Mutations in a minibinder against ribosomal protein bS6

Target, small ribosomal subunit protein bS6 from Chloroflexota: MRSYELVFIVHPDVDGDNLTAVIDRVKELVQRDGGKVVQTKPWGMRRLAYPIQKRWEGQYVLMQLELNPQGVSALERGLGLTEQIMRYLTVRLEEEMTPAPKEPEPDQVLDDTQSLESAAE

Starting binder, 83 residues: QKSRFDRLLERAGGSPHAIILRVAEREPFSDRSFREALQAIKSRYADLLRGIDIEQILRNAKSAEERENALIELAMAIKEGSQ

Co-folded model of the target and the binder:
Amino acid sequence: MRSYELVFIVHPDVDGDNLTAVIDRVKELVQRDGGKVVQTKPWGMRRLAYPIQKRWEGQYVLMQLELNPQGVSALERGLGLTEQIMRYLTVRLEEEMTPAPKEPEPDQVLDDTQSLESAAE
Amino acid sequence: QKSRFDRLLERAGGSPHAIILRVAEREPFSDRSFREALQAIKSRYADLLRGIDIEQILRNAKSAEERENALIELAMAIKEGSQ
């Protein structure tokens, strides 16, 4: 098991309930490959720096994952087949002596982020 | 002289995830460091970034959030183009 960060951009036309369904599908893909979703951070609708599929907006979602490295290709293949996901990038996190974050930084961007530490959602 | 982006890229083994690590460190890019990062990205990955107007990104991304988004999206384009 290695730590990864996944960032993906969901199509701007996907509304709140359908966005939740996309997020849940990505969690299922991770779990299907024997992985674990440690944290999910929906960053919300953002203006894109360049157009993707002729759209200038997209919904950013970040996930912190634990996967076997062999499962990354299967995860990315599943992400690429998910039509609502316009782009994605999986990044392996470096292993360093980093204290596990016990308290999240006071980040006032998202009011509902403090509930993400419960894995049960 | 190496830019901040170039130093991060070397620590990450030359992969585009260095851009994401920079964002995850939550240190905002100044105007100067953002310009240097975009020029380094353009210099290294020009073929993978065809159709992306780097100069327009530089003109438009002024806030820390906009700069972070630009770097993430460029990393995505580099990854996609290298498949």

The site spanned the target's strand residues Val7, Ile9, Trp43, Tyr60, Leu89 and Val91, the charged Arg46 and Arg87, and a loop containing Leu48, Ala49 and Tyr50. The starting binder met it mainly through helix 5, with help from helix 2. All structures and effects on binding described here came from computation, not experiment. Each design was made from, and compared with, the best so far, called the working design.

The first design combined Glu65→Pro and Glu66→Val in helix 5. Glu65 had formed a salt bridge with target Arg46, while Glu66 grazed target Arg47. Introduced into this binder, the pair was a large setback for predicted binding. No reliable complex emerged. Proline may have distorted the helix, and losing acids beside arginines may also have hurt.

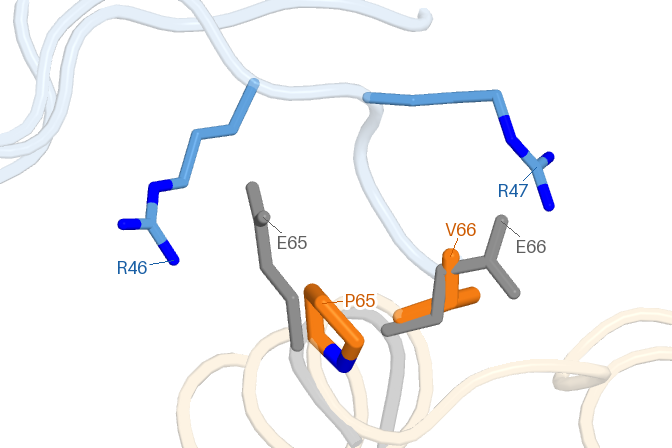
Glu65→Pro and Glu66→Val laid onto the earlier pose near target Arg46 and Arg47, with old side chains gray, new ones orange and target residues blue. In every panel, a dashed line is a polar contact in that particular model; a bond that most other predictions lack is treated as absent in the text.

Arg11→Lys in helix 1 came with His17→Gln in helix 2. The old residues had lightly touched target Glu96 and Val91, respectively. Predicted binding stayed about where it was. In a shifted pose, Lys11 brushed target Glu94 and Gln17 rested against target Leu89, suggesting some tolerance at these peripheral positions.

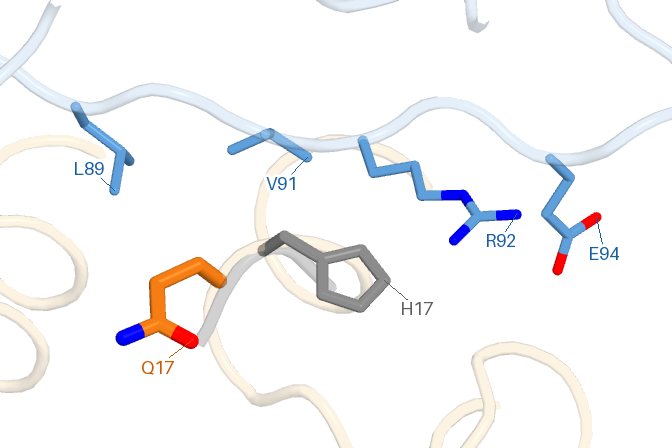
His17→Gln with target Leu89, Val91 and Glu94.

Ala77→Gly removed a helix 5 methyl group that had only skimmed target Tyr50. The computed result was a large setback. The binder could not be placed with confidence. So slight a contact hardly explains this, but glycine's flexibility may have destabilized the helix.

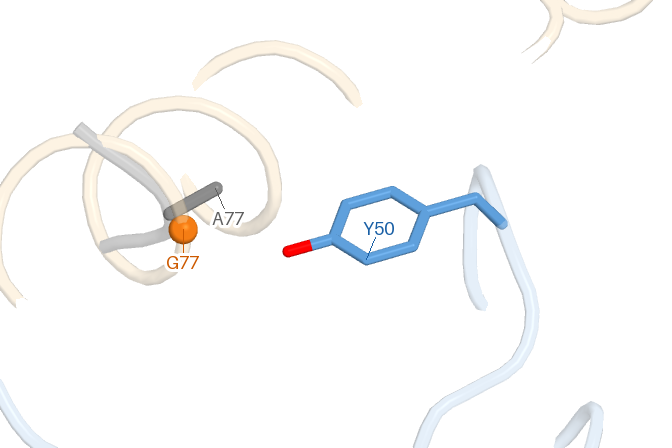
Ala77→Gly laid onto the earlier pose beside target Tyr50.

Met76→Gly removed a helix 5 side chain nestled among target Val7, Ile9, Arg87, Tyr88 and Leu89. It rendered the binder far less potent in predicted binding. No dependable pose remained, probably because glycine left this largely hydrophobic patch unfilled and loosened the helix.

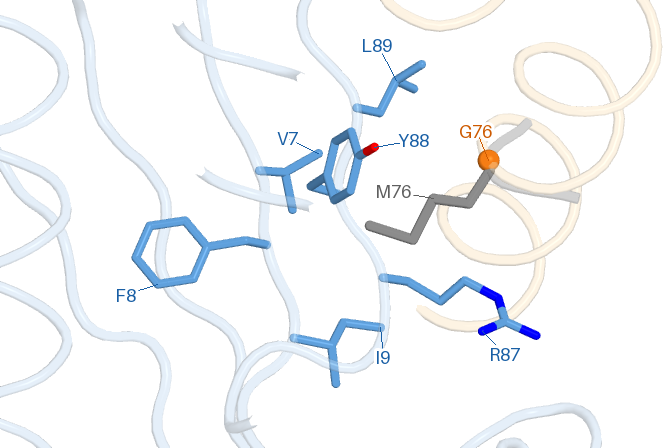
Met76→Gly laid onto the earlier pose among target Val7, Ile9, Arg87 and Leu89.

Met76→Leu altered the same contact, together with His17→Leu at the edge of target Val91. With these, the binder was predicted to grip far worse. Its placement was again uncertain. Branched leucine may fit less well than flexible methionine, although His17→Leu could share the blame.

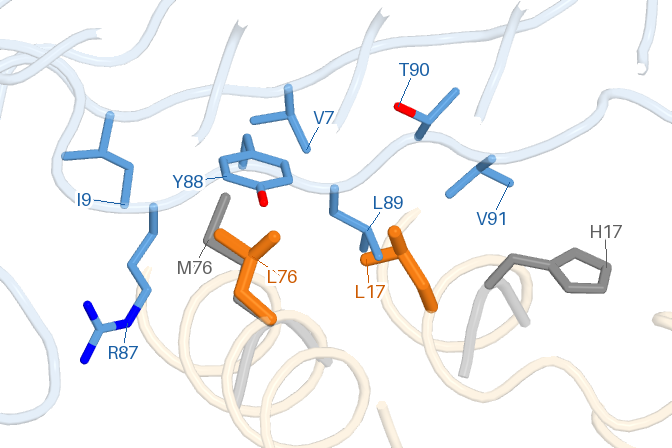
Met76→Leu and His17→Leu laid onto the earlier pose near target Ile9, Leu89 and Val91.

Glu73→Gln changed a helix 5 residue that lay against the target's Leu48–Tyr50 loop and hydrogen-bonded to Ala49, Tyr50 and Tyr60. In this binder, it was an improvement for predicted binding and entered the working design. The pose shifted, and Gln73 gave up target Tyr60 while keeping the loop contacts and adding a hydrogen bond to the Tyr50 backbone. An amide can donate hydrogen bonds where a carboxylate cannot, and costs less to bury, which probably suited this loop.

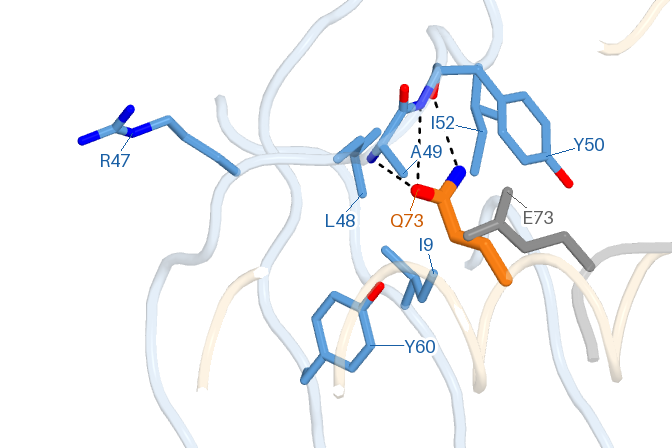
Glu73→Gln with target Leu48, Ala49, Tyr50 and Tyr60.

Arg26→Pro, at a helix 2 position without lasting target contact, accompanied Gln73→Glu at the target loop. Predicted binding went down. Glu73 regained target Tyr60 but lost the added bond to the Tyr50 backbone, and Pro26 made no steady contact. The reversal alone could account for the decline, though proline may have contributed.

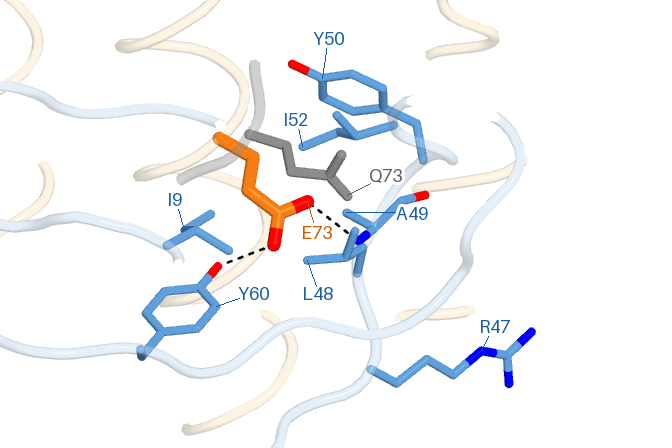
Gln73→Glu with target Leu48, Ala49, Tyr50 and Tyr60.

Glu66→Leu and Ala70→Glu came together in helix 5, where Glu66 now formed a salt bridge with target Arg47 and Ala70 just reached target Ala49. In sum, the prediction was a large setback. No convincing complex formed. Losing the salt bridge, crowding a charge against the loop, or both could have been responsible.

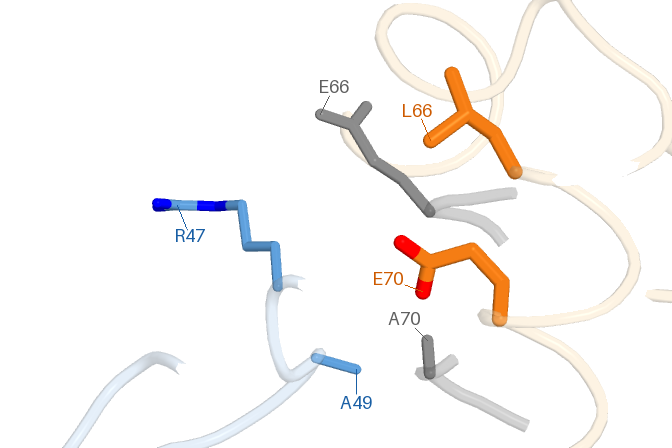
Ala70→Glu and Glu66→Leu with target Arg47 and Ala49.

Glu27→Leu changed a binder loop residue with no persistent target contact. It made the binder far more potent in predicted binding and was carried forward. The pose shifted, with Leu27 against target Val109 and binder Ala18 against target Val91. A nonpolar side chain may have given the target's acidic tail a more welcoming surface than glutamate had.

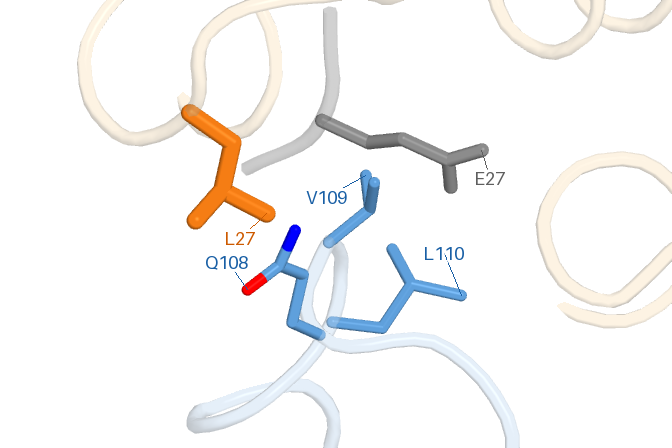
Glu27→Leu with target Gln108, Val109 and Leu110.

Leu74→Met replaced a helix 5 residue in marginal contact with target Tyr50. With it, the modelled grip was far worse. Met74 still grazed Tyr50, but the binder moved and its Leu21 lost target Val7. Leu74 may support the binder's own packing, since its direct contact explains little.

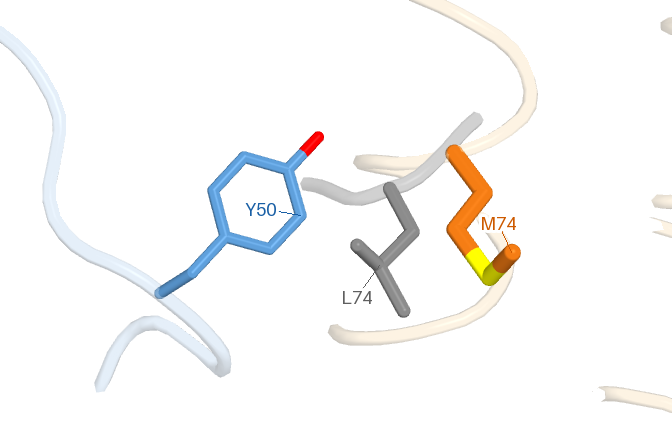
Leu74→Met beside target Tyr50.

Ser15→Asn, in a loop brushing target Ala120, was paired with Leu21→Ala in helix 2, where leucine covered target Val7, Leu89 and Val91. Introduced together, they were a large setback for predicted binding. Neither new residue kept a steady contact in the shifted pose. The lost leucine packing was the likelier cause, though it was not tested alone.

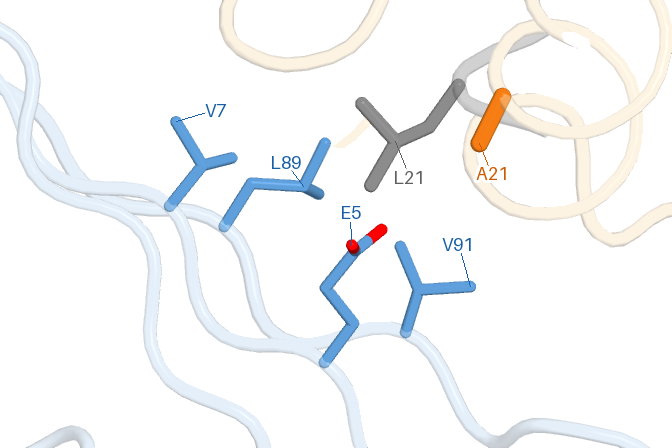
Leu21→Ala with target Val7, Leu89 and Val91.

Arg26→Val and Gln73→Phe replaced, respectively, a residue skimming target Ser115 and the amide bonded to target Ala49 and Tyr50. Predicted binding fell sharply. No trustworthy pose was found. Phenylalanine is bulky and cannot make glutamine's side-chain hydrogen bonds, a plausible cause that could not be separated from the effect of Val26.

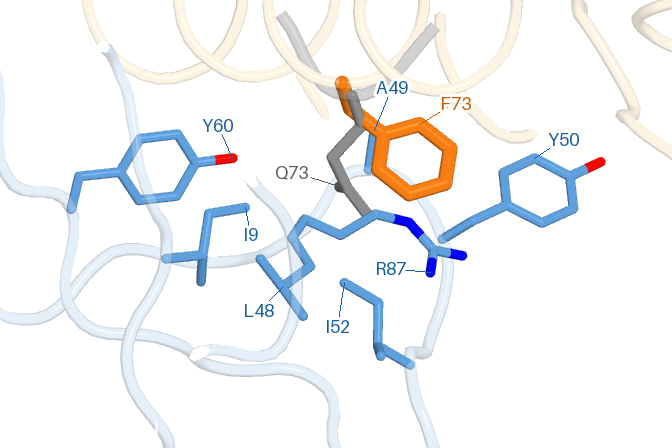
Gln73→Phe with target Leu48, Ala49, Tyr50 and Tyr60.

Met76→Phe put a ring where methionine met target Val7, Ile9 and Arg87 through Leu89. The computed verdict was a setback. Phe76 reached the same residues, but the pose shifted and binder Ile72 lost target Val7, while binder Arg32 gained a salt bridge to target Asp111. Taken with the glycine and leucine designs, this suggested that shape mattered here as well as hydrophobicity.

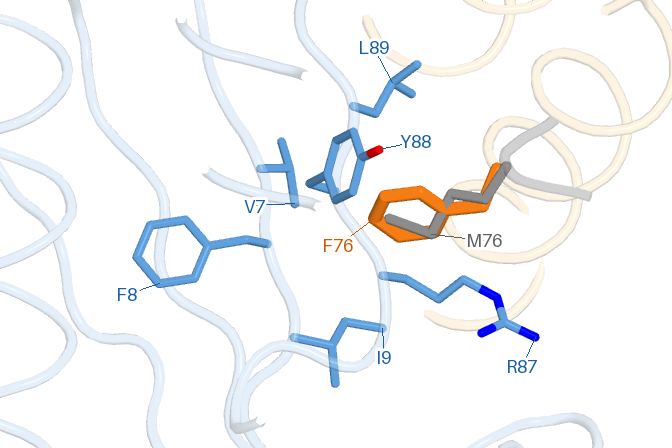
Met76→Phe among target Val7, Ile9, Arg87 and Leu89.

Glu25→Leu in helix 2 came with Glu68→Gln in helix 5. Glu25 had sat near the like-charged target Glu5, while Glu68 touched target Trp43 and formed a salt bridge with Arg46. The pair rendered the binder more potent in predicted binding, and both joined the working design.

In the new pose, Leu25 lay against target Val7, Trp43 and Pro101, and its backbone hydrogen-bonded to that of Lys102. Gln68 touched target Trp43 and Pro104 and hydrogen-bonded to Arg46 and the Lys102 backbone. Binder Arg22 and Arg26 gained salt bridges to target Glu94 and Glu5, respectively, although some packing elsewhere was lost. Relief of repulsion and new nonpolar contact probably helped, but neither mutation can be credited alone.

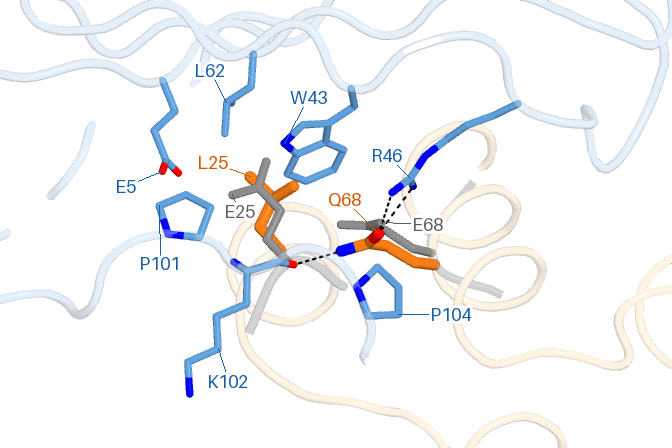
Glu25→Leu and Glu68→Gln, with the old binder laid onto the new pose, near target Glu5, Trp43, Arg46 and Lys102.

Ile57→Tyr enlarged a helix 4 residue resting on target Ala49. With it, the binder was expected to grip far worse. Tyr57 met target Tyr50 instead, and binder Ile52 lost its own contact with Tyr50, suggesting that the new ring displaced useful packing.

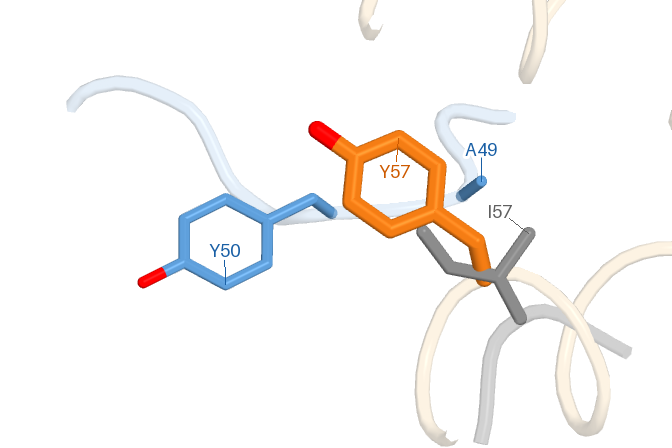
Ile57→Tyr with target Ala49 and Tyr50.

Glu65→Asp and Glu80→Ser shortened helix 5 residues, the former lying against target Arg46 and the latter paired with target Arg87. Together they were a neutral change for predicted binding and were not kept. Asp65 formed a salt bridge with Arg46, whereas Ser80 lost the one with Arg87. The effects may have cancelled, or both may have been small.

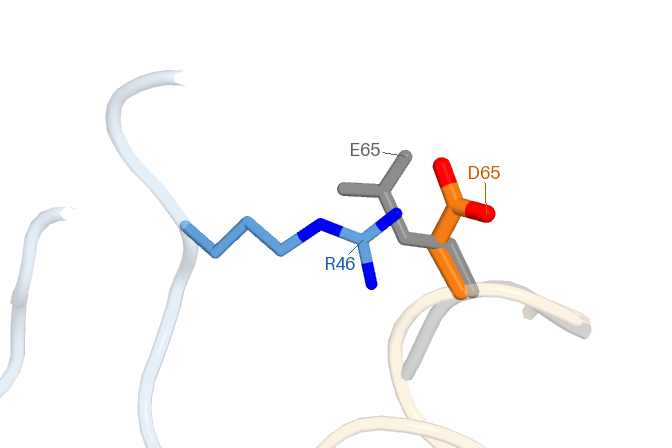
Glu65→Asp beside target Arg46, with the old binder laid onto the new pose.

Gln68→Val removed the amide that hydrogen-bonded to target Arg46 and Lys102. Predicted binding held roughly steady, and Gln68 stayed. Val68 retained contact with target Trp43 and Pro104. New packing by binder Ile72 and a salt bridge from binder Glu65 to target Arg46 may have compensated for the lost bonds.

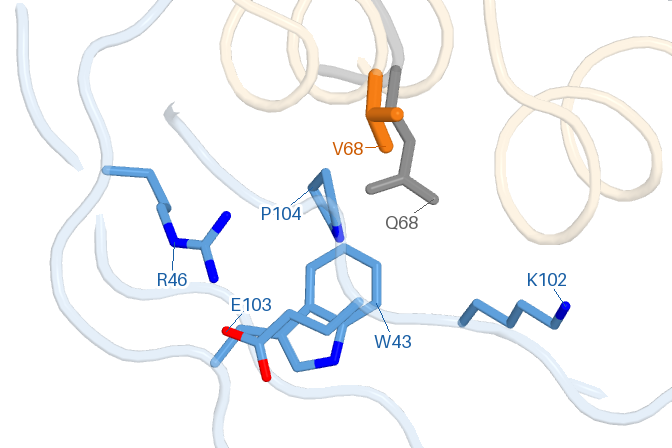
Gln68→Val with target Trp43, Arg46, Lys102 and Pro104.

Ala64→Ile added bulk where helix 5 grazed target Pro104 and Glu105. The prediction amounted to a neutral change, which was not adopted. Ile64 found no lasting partner. As the pose shifted, binder Leu25 lost target Pro101 and Lys102 while binder Ile72 gained target Trp43, hinting that these tail contacts were replaceable.

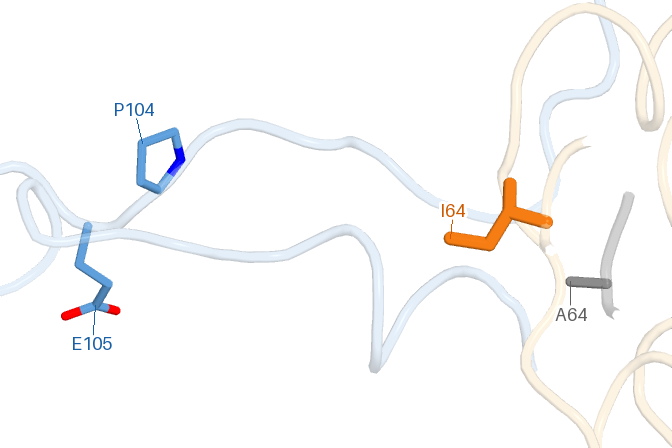
Ala64→Ile with target Pro104 and Glu105.

Ile57→Val trimmed the side chain resting on target Ala49. It left the binder neither more nor less potent in predicted binding, and the working design stood. Val57 still met Ala49, while a shift in pose traded contacts elsewhere. Unlike tyrosine, valine probably preserved the compact shape that fitted beside this loop.

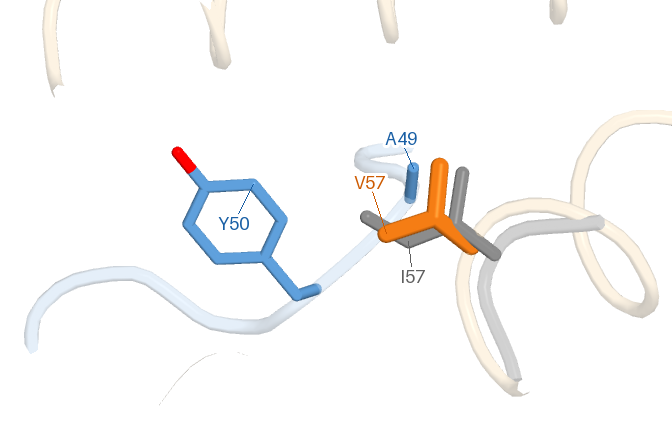
Ile57→Val near target Ala49 and Tyr50, with the old binder laid onto the new pose.

The best design overall carried Glu25→Leu, Glu27→Leu, Glu68→Gln and Glu73→Gln. Its predicted binding was far better than that of the start, and its interface was modelled with confidence.

Final binder: QKSRFDRLLERAGGSPHAIILRVALRLPFSDRSFREALQAIKSRYADLLRGIDIEQILRNAKSAEERQNALIQLAMAIKEGSQ

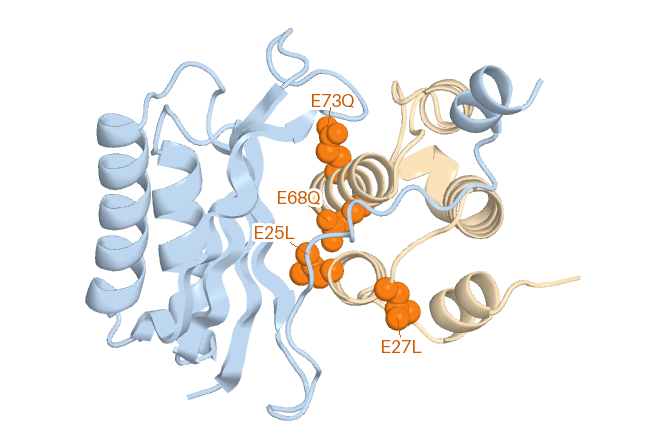
The whole final complex, with the target pale blue, the binder pale orange and side chains that differ from the start as orange spheres.

The predictions favored hydrophobic cover for the target's strands, supplied by binder Leu21, Leu25 and Met76, with methionine preferred among the residues tried at 76. At the target's Leu48–Tyr50 loop they favored a neutral amide at binder position 73, able to bond to the backbone, and a compact branched residue at 57. Leucine was much preferred to glutamate at binder position 27, near the target's tail, while position 68 accepted glutamine or valine against target Trp43. Around the rim, the best design matched binder Arg22 and Arg26 to target acids, and binder Glu66 and Glu80 to target arginines, although some of these salt bridges appeared dispensable.

The predictions disfavored glycine in helix 5, aromatic rings at binder positions 57 and 76, and methionine in place of Leu74. Designs containing a helical proline, Ala21, Phe73, or Glu70 with Leu66 also fared poorly, though each carried more than one mutation. Overall, they favored intact helices, closely fitted nonpolar side chains, and keeping binder acids away from the target's own acids and its loop backbone.